User: A cysteine sits on a helix at the site I'm studying, on a winged helix domain-containing protein from an unclassified Vibrio. The binder is a nanobody.

Target sequence: DIVAPEPLWNAEEVCNHLASQGEIYKVSGLKALYHEVEANVAYINGEVIRVDENDSALLTSLCNEPVITSEQTVSPSGIALITDLVNKGYWFIEE

Starting nanobody: QVQLQESGGGLVQAGGSLRLSCAASGNTSNLPLMGWYRQAPGKEREFVAAIFIGGNTNYADSVKGRFTISRDNAKNTVYLQMNSLKPEDTAVYYCASGFEEYWGQGTQVTVSS

This is the structural model for those sequences.
């Protein structure tokens, strides 16, 4: 099930979590498929997600890896994207 | 609030190097991510490089291998070492902290051919 966090996370909190070596997990069974031709486009839970080309590696990691850490996201736009996905309930941060 | 002050810009010939600095002051107790953006005339501001407080870095493809970002957490200062400069690197370079909430005033880098 997709369940949004309560309360919602802000980008600063997500950034601090990652900066302290925290992990952010993809919800089991979530469909995340990157576009073979457009490296900056993916389909996540049926939504079209477009990112800056500098974040295309992060998008690939989101589709292919069950866990995201600071190794995959070191840009403000990437953190904003992850925060949005967490707040949609597609990824989650354990307590 | 946080204030950011860039320095180190200037005029340099192609192939040359410059080192930019960004000093943060004010309420600097929580700066987990700092970075550099640039804006050339008539173009949108673009990401250059970022660094986490823990040291992990990321670079735009156009600068990989030529630019190096680093930080001195004790001084709340971030550096951008720019080597092998090209005319295409000509821009105003901006330091940023947080999620683009705090910006410096920018420093001009001009690379002549």
């Amino acid at each position: 099930d997709i369940v949004a966090p309560e309360p919602l996370w802000n980008a600063e909190e997500v950034c601090n979590h990652l900066a302290s070596q925290g992990e952010i997990y993809k919800v089991s069974g979530l469909k995340a498929l990157y576009h073979e031709v457009e490296a900056n486009v993916a389909y996540i839970n049926g939504e079209v997600i477009r990112v800056d080309e500098n974040d295309s590696a992060l998008l690939t990691s989101l589709c292919n890896e069950p866990v995201i850490t600071s190794e995959q996201t070191v840009s403000p736009s990437g953190i904003a994207l992850i925060t949005d996905l967490v707040n949609k309930g597609y990824w989650f941060i354990e307590e | 609030q946080v204030q950011l002050q860039e320095s180190g810009g200037g005029l340099v010939q192609a192939g040359g190097s410059l080192r930019l600095s960004c000093a943060a002051s004010g309420n600097t107790s929580n700066l987990p991510l700092m970075g550099w953006y640039r804006q050339a005339p008539g173009k949108e501001r673009e990401f250059v490089a970022a660094i986490f407080i823990g040291g992990n870095t990321n670079y735009a493809d156009s600068v990989k291998g030529r630019f190096t970002i680093s930080r001195d957490n004790a001084k709340n200062t971030v550096y951008l070492q720019m080597n092998s400069l090209k005319p295409e690197d000509t821009a105003v370079y901006y330091c940023a902290s947080g999620f683009e909430e705090y910006w410096g005033q920018g420093t001009q880098v001009t690379v002549s051919s």

How do they meet?

Advisor: The structures and binding effects here are all computed, not measured, and may be mistaken. Numbering runs sequentially along each chain, without an antibody scheme.

That cysteine, target Cys15, touches binder Pro32 and Leu33 in CDR1 and Phe99 in CDR3. Target Pro76 also meets Leu33 and Phe99, while CDR2 lies along the target loop carrying Ser70 and Val74. Each round is compared with the baseline, the best design so far.

User: Binder Phe52 in CDR2 rests against target Ala19, Ser70, Thr73 and Val74, and Gly98 in CDR3 grazes target Pro76. What are Phe52Trp and Gly98Leu likely to do to binding?

Advisor: Likely diminish it. No reliable bound arrangement emerges. Both swaps add bulk, so crowding at either position is plausible.

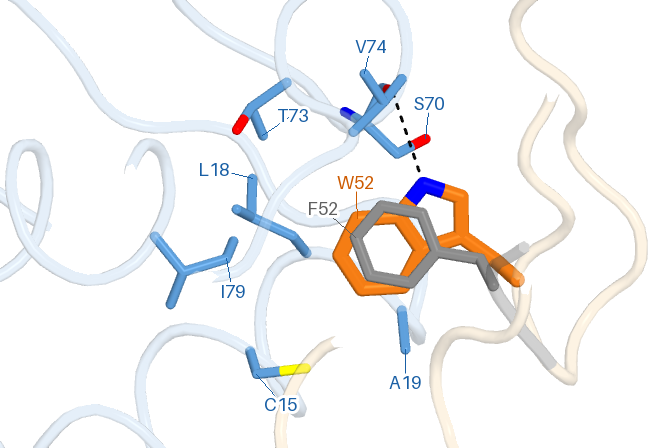
Phe52Trp near target Ala19, Ser70 and Val74, with the old side chain gray, the new one orange and target residues blue. Dashes in these pictures mark polar contacts in a single prediction; the discussion ignores those that don't recur across predictions.

User: Binder Ala50, also in CDR2, only brushes target Val74. Compare Ala50Met plus Phe52Tyr with the baseline: which binds more tightly?

Advisor: The baseline is predicted to. The variant's placement is uncertain, but the longer methionine or tyrosine's added hydroxyl may fit poorly beside that loop.

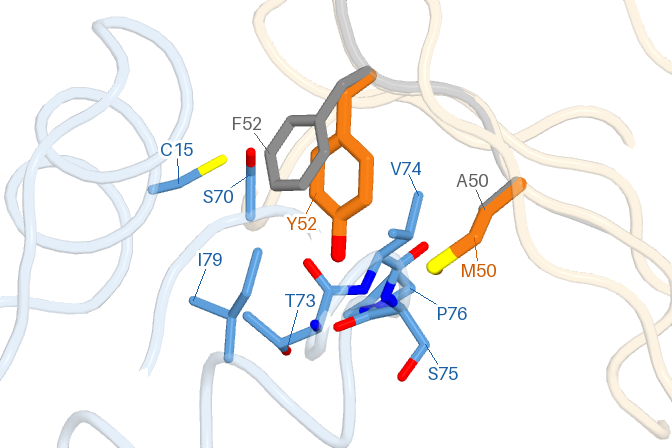
Phe52Tyr and Ala50Met overlaid on the earlier pose, near target Ser70, Val74 and Pro76.

User: Binder Asn56 in CDR2 hydrogen-bonds to target Ser70. Should Asn56Tyr, with Gly98Ala beside target Pro76, be considered a downgrade?

Advisor: No, essentially a lateral move in the predictions, so neither swap is kept. Tyr56 gives up the hydrogen bond and leans on target Glu71, while Ala98 meets Pro76 more fully. The added packing may just offset the lost bond.

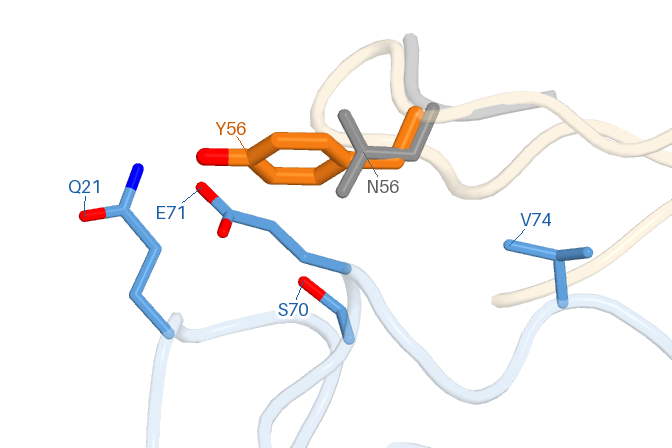
Asn56Tyr beside target Ser70 and Glu71.

User: Binder Phe52 and Asn56 both reach target Ser70. After Phe52Tyr and Asn56Ile, does the nanobody attach better?

Advisor: No, it is expected to attach less well, and its contacts are unresolved. Isoleucine's side chain cannot hydrogen-bond, but the previous round loses that bond at no net cost, so Tyr52 may share the blame.

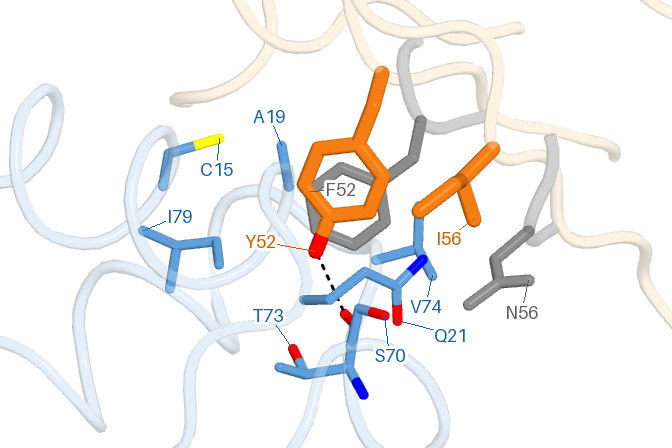
Phe52Tyr and Asn56Ile near target Ala19, Ser70 and Val74.

User: Binder Gly54 in CDR2 has no lasting contact, while Phe99 covers target Ala11, Glu12, Cys15, Pro76 and Ile79. How would Phe52Leu, Gly54Asn and Phe99Leu change engagement?

Advisor: They leave predicted engagement about unchanged, and the baseline stays. Leu52 merely skims target Cys15 and Ser70, and Leu99 retains Ala11, Pro76 and Ile79. Binder Asn54 hydrogen-bonds to the backbone of target Ala19, perhaps compensating for the lighter packing.

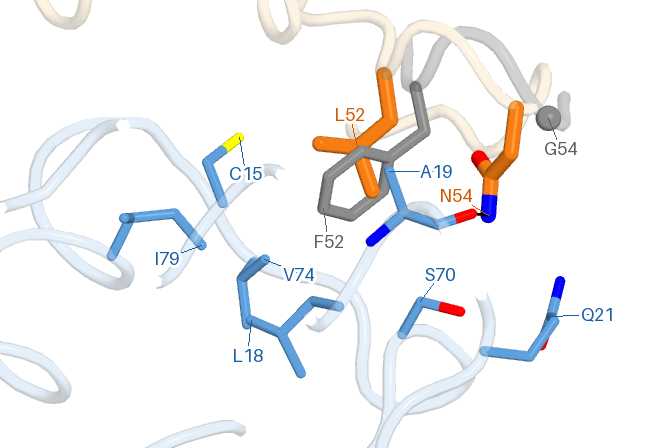
Phe52Leu and Gly54Asn near target Cys15, Ala19 and Ser70.

User: In CDR2, binder Thr57 grazes target Val74 and Asn58 sits against it. What are Thr57Gln and Asn58Phe likely to do to binding?

Advisor: Likely reduce it. There is no trustworthy pose to inspect, though a ring at 58 might suit the loop's polar backbone less well than an amide does.

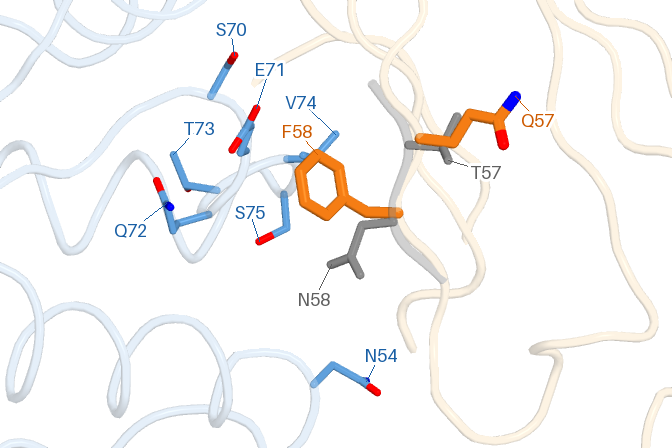
Asn58Phe and Thr57Gln overlaid on the earlier pose, along target Thr73, Val74 and Ser75.

User: Binder Ile51 makes no consistent contact, unlike its neighbor Phe52. Which binds more tightly, Ile51Phe with Phe52Gln or the baseline?

Advisor: The baseline, by prediction. The variant finds no clear docking position. Glutamine may be too polar for target Ala19 and Val74, or the new ring could distort CDR2.

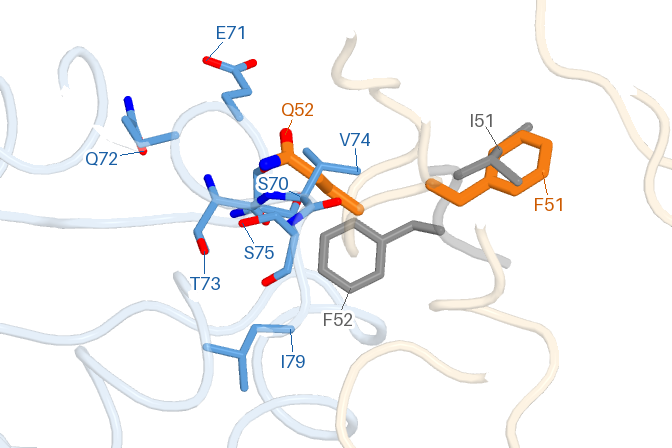
Phe52Gln and Ile51Phe overlaid on the earlier pose, near target Ser70, Thr73 and Val74.

User: Binder Ala50 and Thr57 both lightly touch target Val74. Would Ala50Arg with Thr57Ser count as a downgrade?

Advisor: Yes, a predicted downgrade, with no dependable picture of the complex. Arginine may be hard to accommodate, since it puts a long, charged chain where only a methyl group sits.

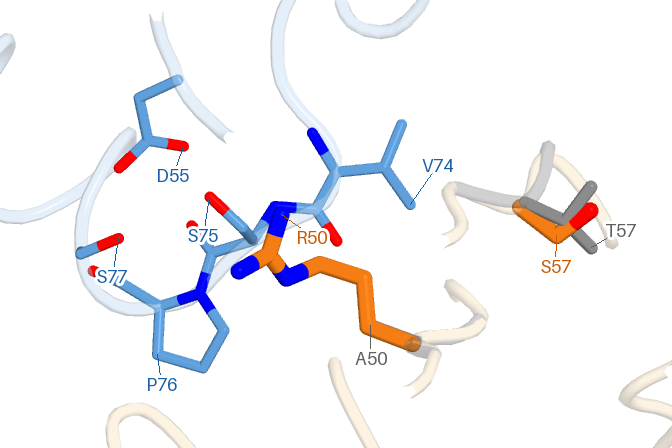
Ala50Arg and Thr57Ser overlaid on the earlier pose, near target Asp55, Val74 and Ser75.

User: Asn56Leu and Thr57Tyr replace the binder's hydrogen-bond partner for target Ser70 and the residue beside it. Does it attach better afterward?

Advisor: No, it likely attaches less well. The modelled placement is too doubtful to show why, though two larger, greasier side chains may suit this polar stretch poorly.

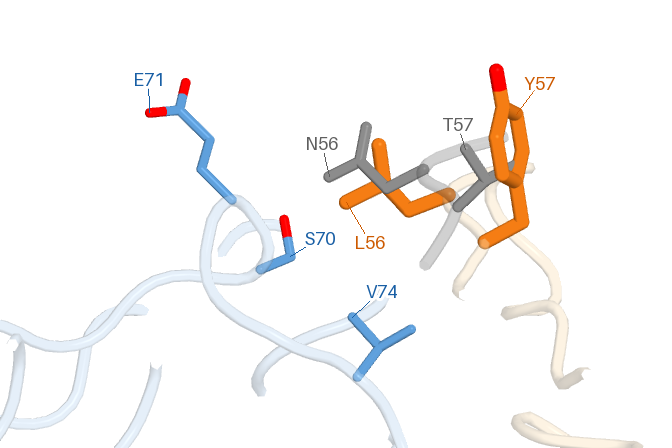
Asn56Leu and Thr57Tyr near target Ser70, Glu71 and Val74.

User: Returning to the binder pair touching target Ser70, how would Phe52Tyr and Asn56Phe change engagement?

Advisor: They weaken predicted engagement and leave the binding geometry unsettled. Tyr52 has now lost ground with three different partners, which suggests its hydroxyl is unwelcome, although none of these rounds isolates it.

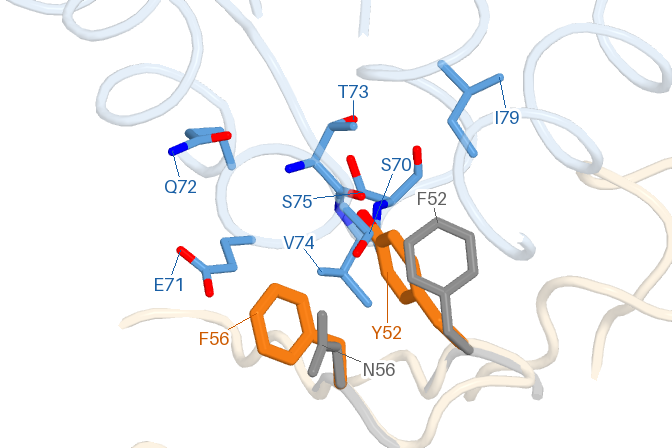
Phe52Tyr and Asn56Phe overlaid on the earlier pose, near target Ser70, Glu71 and Val74.

User: The binder's Phe52 ring touches target Ala19 and Val74, and its Phe99 ring reaches from Ala11 to Ile79. What are Phe52Ser and Phe99Lys likely to do?

Advisor: Likely diminish binding, with no convincing complex formed. Lysine could in principle pair with target Glu12, but stripping nonpolar cover from both patches probably costs more.

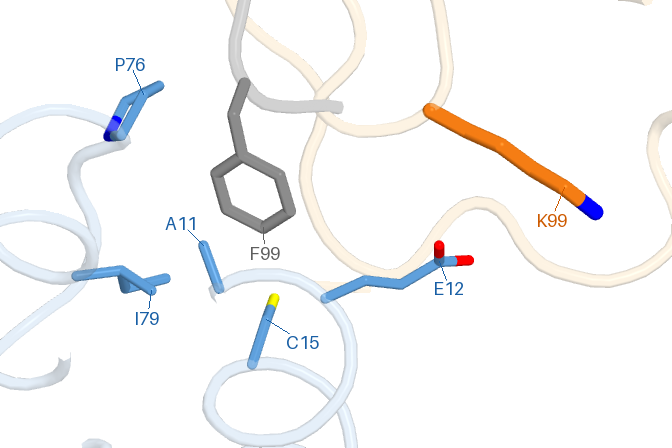
Phe99Lys overlaid on the earlier pose, among target Ala11, Glu12, Pro76 and Ile79.

User: Binder Leu33 nestles against target Cys15 and Pro76, and Thr57 skims Val74. Does Leu33Tyr with Thr57Gln bind more tightly, or does the baseline?

Advisor: The baseline is expected to, so the starting design still stands. The variant cannot be placed reliably. Tyrosine may be too large for leucine's niche, but Thr57Gln also appears in an earlier loss.

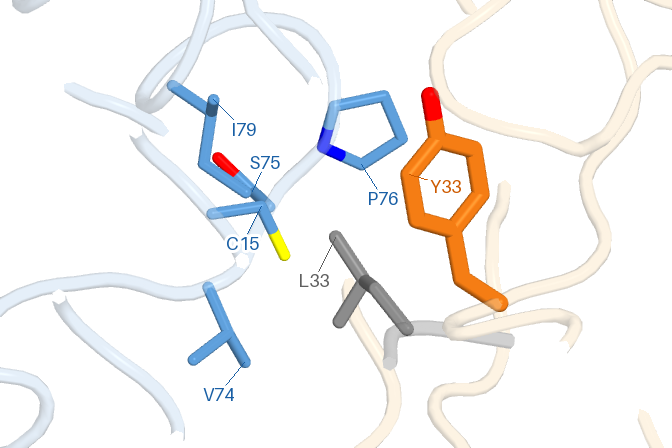
Leu33Tyr near target Cys15, Val74 and Pro76.

User: Binder Thr28 in CDR1 has no persistent contact, and Phe99 still lies across the target's two helices. Should Thr28Pro with Phe99Val be considered a downgrade?

Advisor: No, a predicted upgrade, and both swaps enter the baseline. Val99 sits against target Ala11 and Ile79, while Pro28 stays off the interface. The contacts alone don't explain the gain. Valine may fit more easily, or proline may stiffen CDR1.

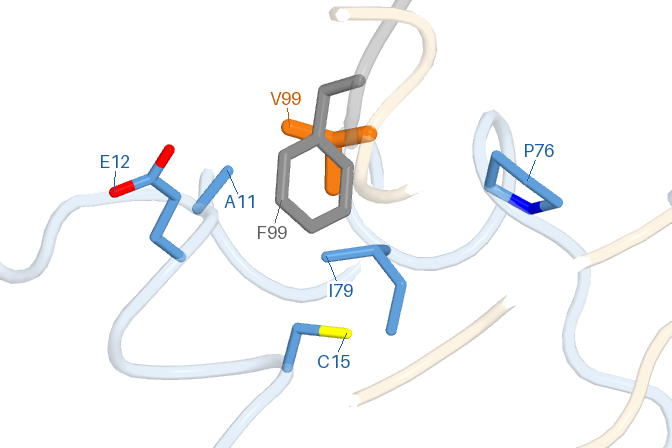
Phe99Val among target Ala11, Cys15, Pro76 and Ile79.

User: In this baseline, binder Pro32 touches target Cys15. Binder Asn58 hydrogen-bonds to the backbone of target Gln72, Thr73 and Val74, resting against the latter two. After Pro32Ala and Asn58Gln, is attachment better?

Advisor: Yes, it is predicted to be far better, and both swaps carry forward. Gln58 bonds to the backbone of target Asn54, Val74 and Ser75 and lies against Val74 and Ser75. Ala32 only grazes target Asn16 and Ala19.

Elsewhere, binder Leu33 gains target Val74, binder Asn56 bonds to target Ser70's backbone, and target Ile79 trades binder Val99 for Phe52. Glutamine's extra methylene may let it bridge two target loops, though removing proline could also help the binder settle.

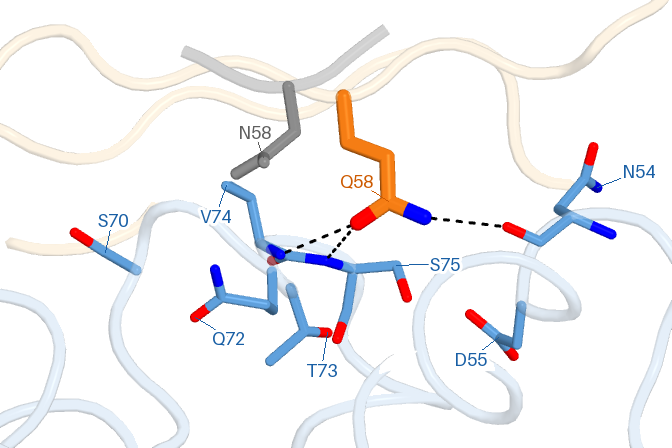
Asn58Gln near target Asn54, Val74 and Ser75.

User: Binder Phe52 now touches target Leu18, Ala19, Ser70, Val74 and Ile79. Binder Gly54 remains free, and Glu101 in CDR3 sits against the like-charged target Glu12. How would Phe52Leu, Gly54Asn and Glu101Lys change engagement?

Advisor: They strengthen predicted engagement, and all three join the baseline. Leu52 keeps Ala19 and Val74, binder Asn54 hydrogen-bonds to Ser70, and Lys101 rests against Glu12, although binder Gln58 loses its packing with Val74.

Relief of charge repulsion is a plausible cause, since the same CDR2 swaps earlier bring no net gain alongside Phe99Leu. That is a different baseline, however, so lysine cannot take sole credit.

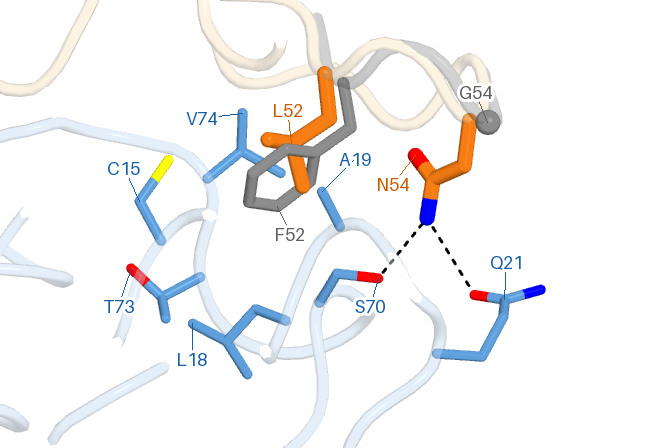
Phe52Leu and Gly54Asn near target Ala19, Ser70 and Val74.

User: Binder Leu52 meets target Ala19 and Val74, Ile53 brushes Ala19, and Gly98 now grazes target Glu12. What are Leu52Ile, Ile53Pro and Gly98Asp likely to do to binding?

Advisor: Likely diminish it greatly. Ile52 adds target Cys15 and Pro53 presses on Ala19, but Asp98 puts a negative charge beside Glu12. Hydrogen bonds from binder Ser29 to target Asn16 and from binder Asn56 to target Ser70's backbone disappear, as does binder Leu33's contact with Val74. Repulsion and shifted loops may outweigh the added packing.

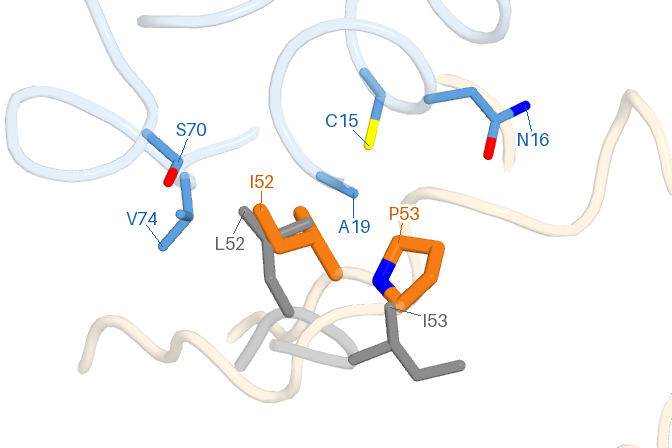
Leu52Ile and Ile53Pro near target Cys15, Ala19 and Val74.

User: Binder Ala50 skims target Val74, Ser75 and Pro76. Binder Val99 now touches target Ala11, Glu12, Cys15 and Pro76, with a backbone hydrogen bond to Glu12. Which binds more tightly, Ala50Met with Val99Asn or the baseline?

Advisor: The baseline, by a wide predicted margin. With no credible pose for the variant, the reasons are tentative: asparagine may be too polar for valine's patch, and methionine may crowd the loop.

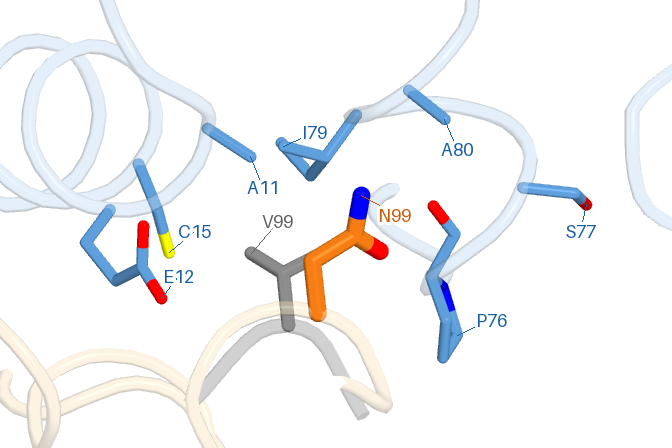
Val99Asn among target Ala11, Glu12, Cys15 and Pro76.

User: Binder Leu52 covers target Ala19 and Val74, while Gln58 bonds to the backbone of two target loops. Is reverting both, with Leu52Phe and Gln58Asn, a downgrade?

Advisor: Yes, a large one in the predictions. Phe52 contacts target Leu18, Ala19 and Ser70, while Asn58 rests on Val74 without the backbone bonds. Because Phe52 is present during the earlier large gain, the shorter amide at 58 is the likelier cause.

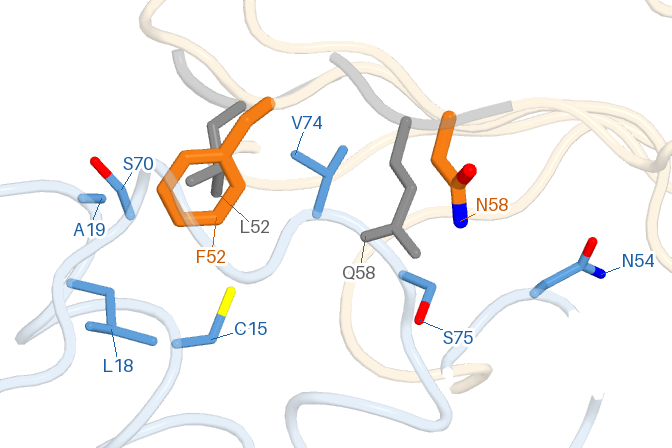
Leu52Phe and Gln58Asn near target Ala19, Asn54, Val74 and Ser75.

User: Binder Tyr59 in CDR2 brushes target Asn54. In CDR3, Val99 spans the target's helices and Glu100 leans on target Pro76. After Tyr59Trp, Val99Leu and Glu100Asp, does the binder attach better?

Advisor: No, it is computed to attach far less well. Trp59 has no stable contact, Asp100 keeps Pro76, and Leu99 gains target Ile79 but loses Cys15 and the backbone bond to Glu12. Binder Ser29 and Asp61 lose their backbone bonds to target Asn16 and Asn54, respectively, and binder Phe47 leaves Pro76. Such scattered losses suggest that even conservative swaps can shift the whole interface.

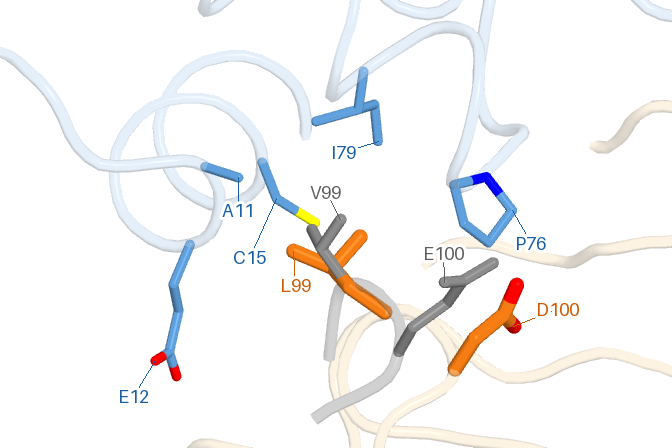
Val99Leu and Glu100Asp near target Glu12, Cys15, Pro76 and Ile79.

User: Which design comes out best overall?

Advisor: The one carrying Thr28Pro, Pro32Ala, Phe52Leu, Gly54Asn, Asn58Gln, Phe99Val and Glu101Lys. It is predicted to bind far better than the start, with a confidently modelled interface.

Its sequence: QVQLQESGGGLVQAGGSLRLSCAASGNPSNLALMGWYRQAPGKEREFVAAILINGNTQYADSVKGRFTISRDNAKNTVYLQMNSLKPEDTAVYYCASGVEKYWGQGTQVTVSS

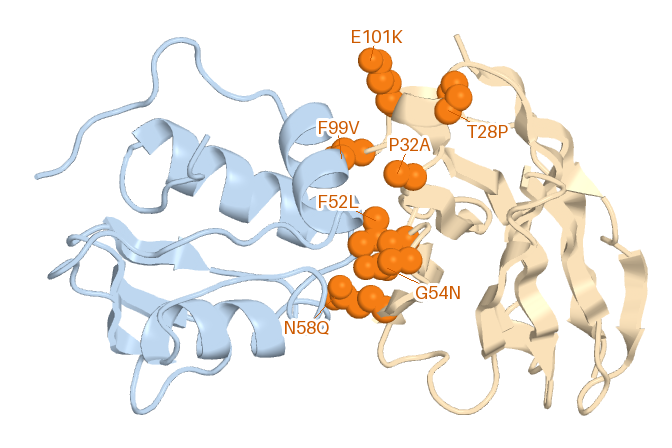
The final complex, with the target pale blue, the binder pale orange and side chains that differ from the start as orange spheres.

User: What does this target want from a binder?

Advisor: Every round combines swaps, so individual preferences are inferences. The predictions favor moderately sized nonpolar side chains over target Ala11, Cys15, Ala19, Val74 and Pro76, supplied by binder Leu33, Leu52 and Val99. Framework Phe47 and CDR3 Glu100 add cover at Pro76.

Around that patch, they favor amides with suitable reach: binder Gln58 for the backbone of target Asn54, Val74 and Ser75, and binder Asn54 and Asn56 for target Ser70. Near target Glu12, they favor lysine at binder position 101 and no acid at 98.

On the binder, they argue against long side chains at 50, polar ones at 52 or 99, and tyrosine or tryptophan at 52. Extra packing appears to be a poor trade when it disturbs the surrounding backbone hydrogen bonds.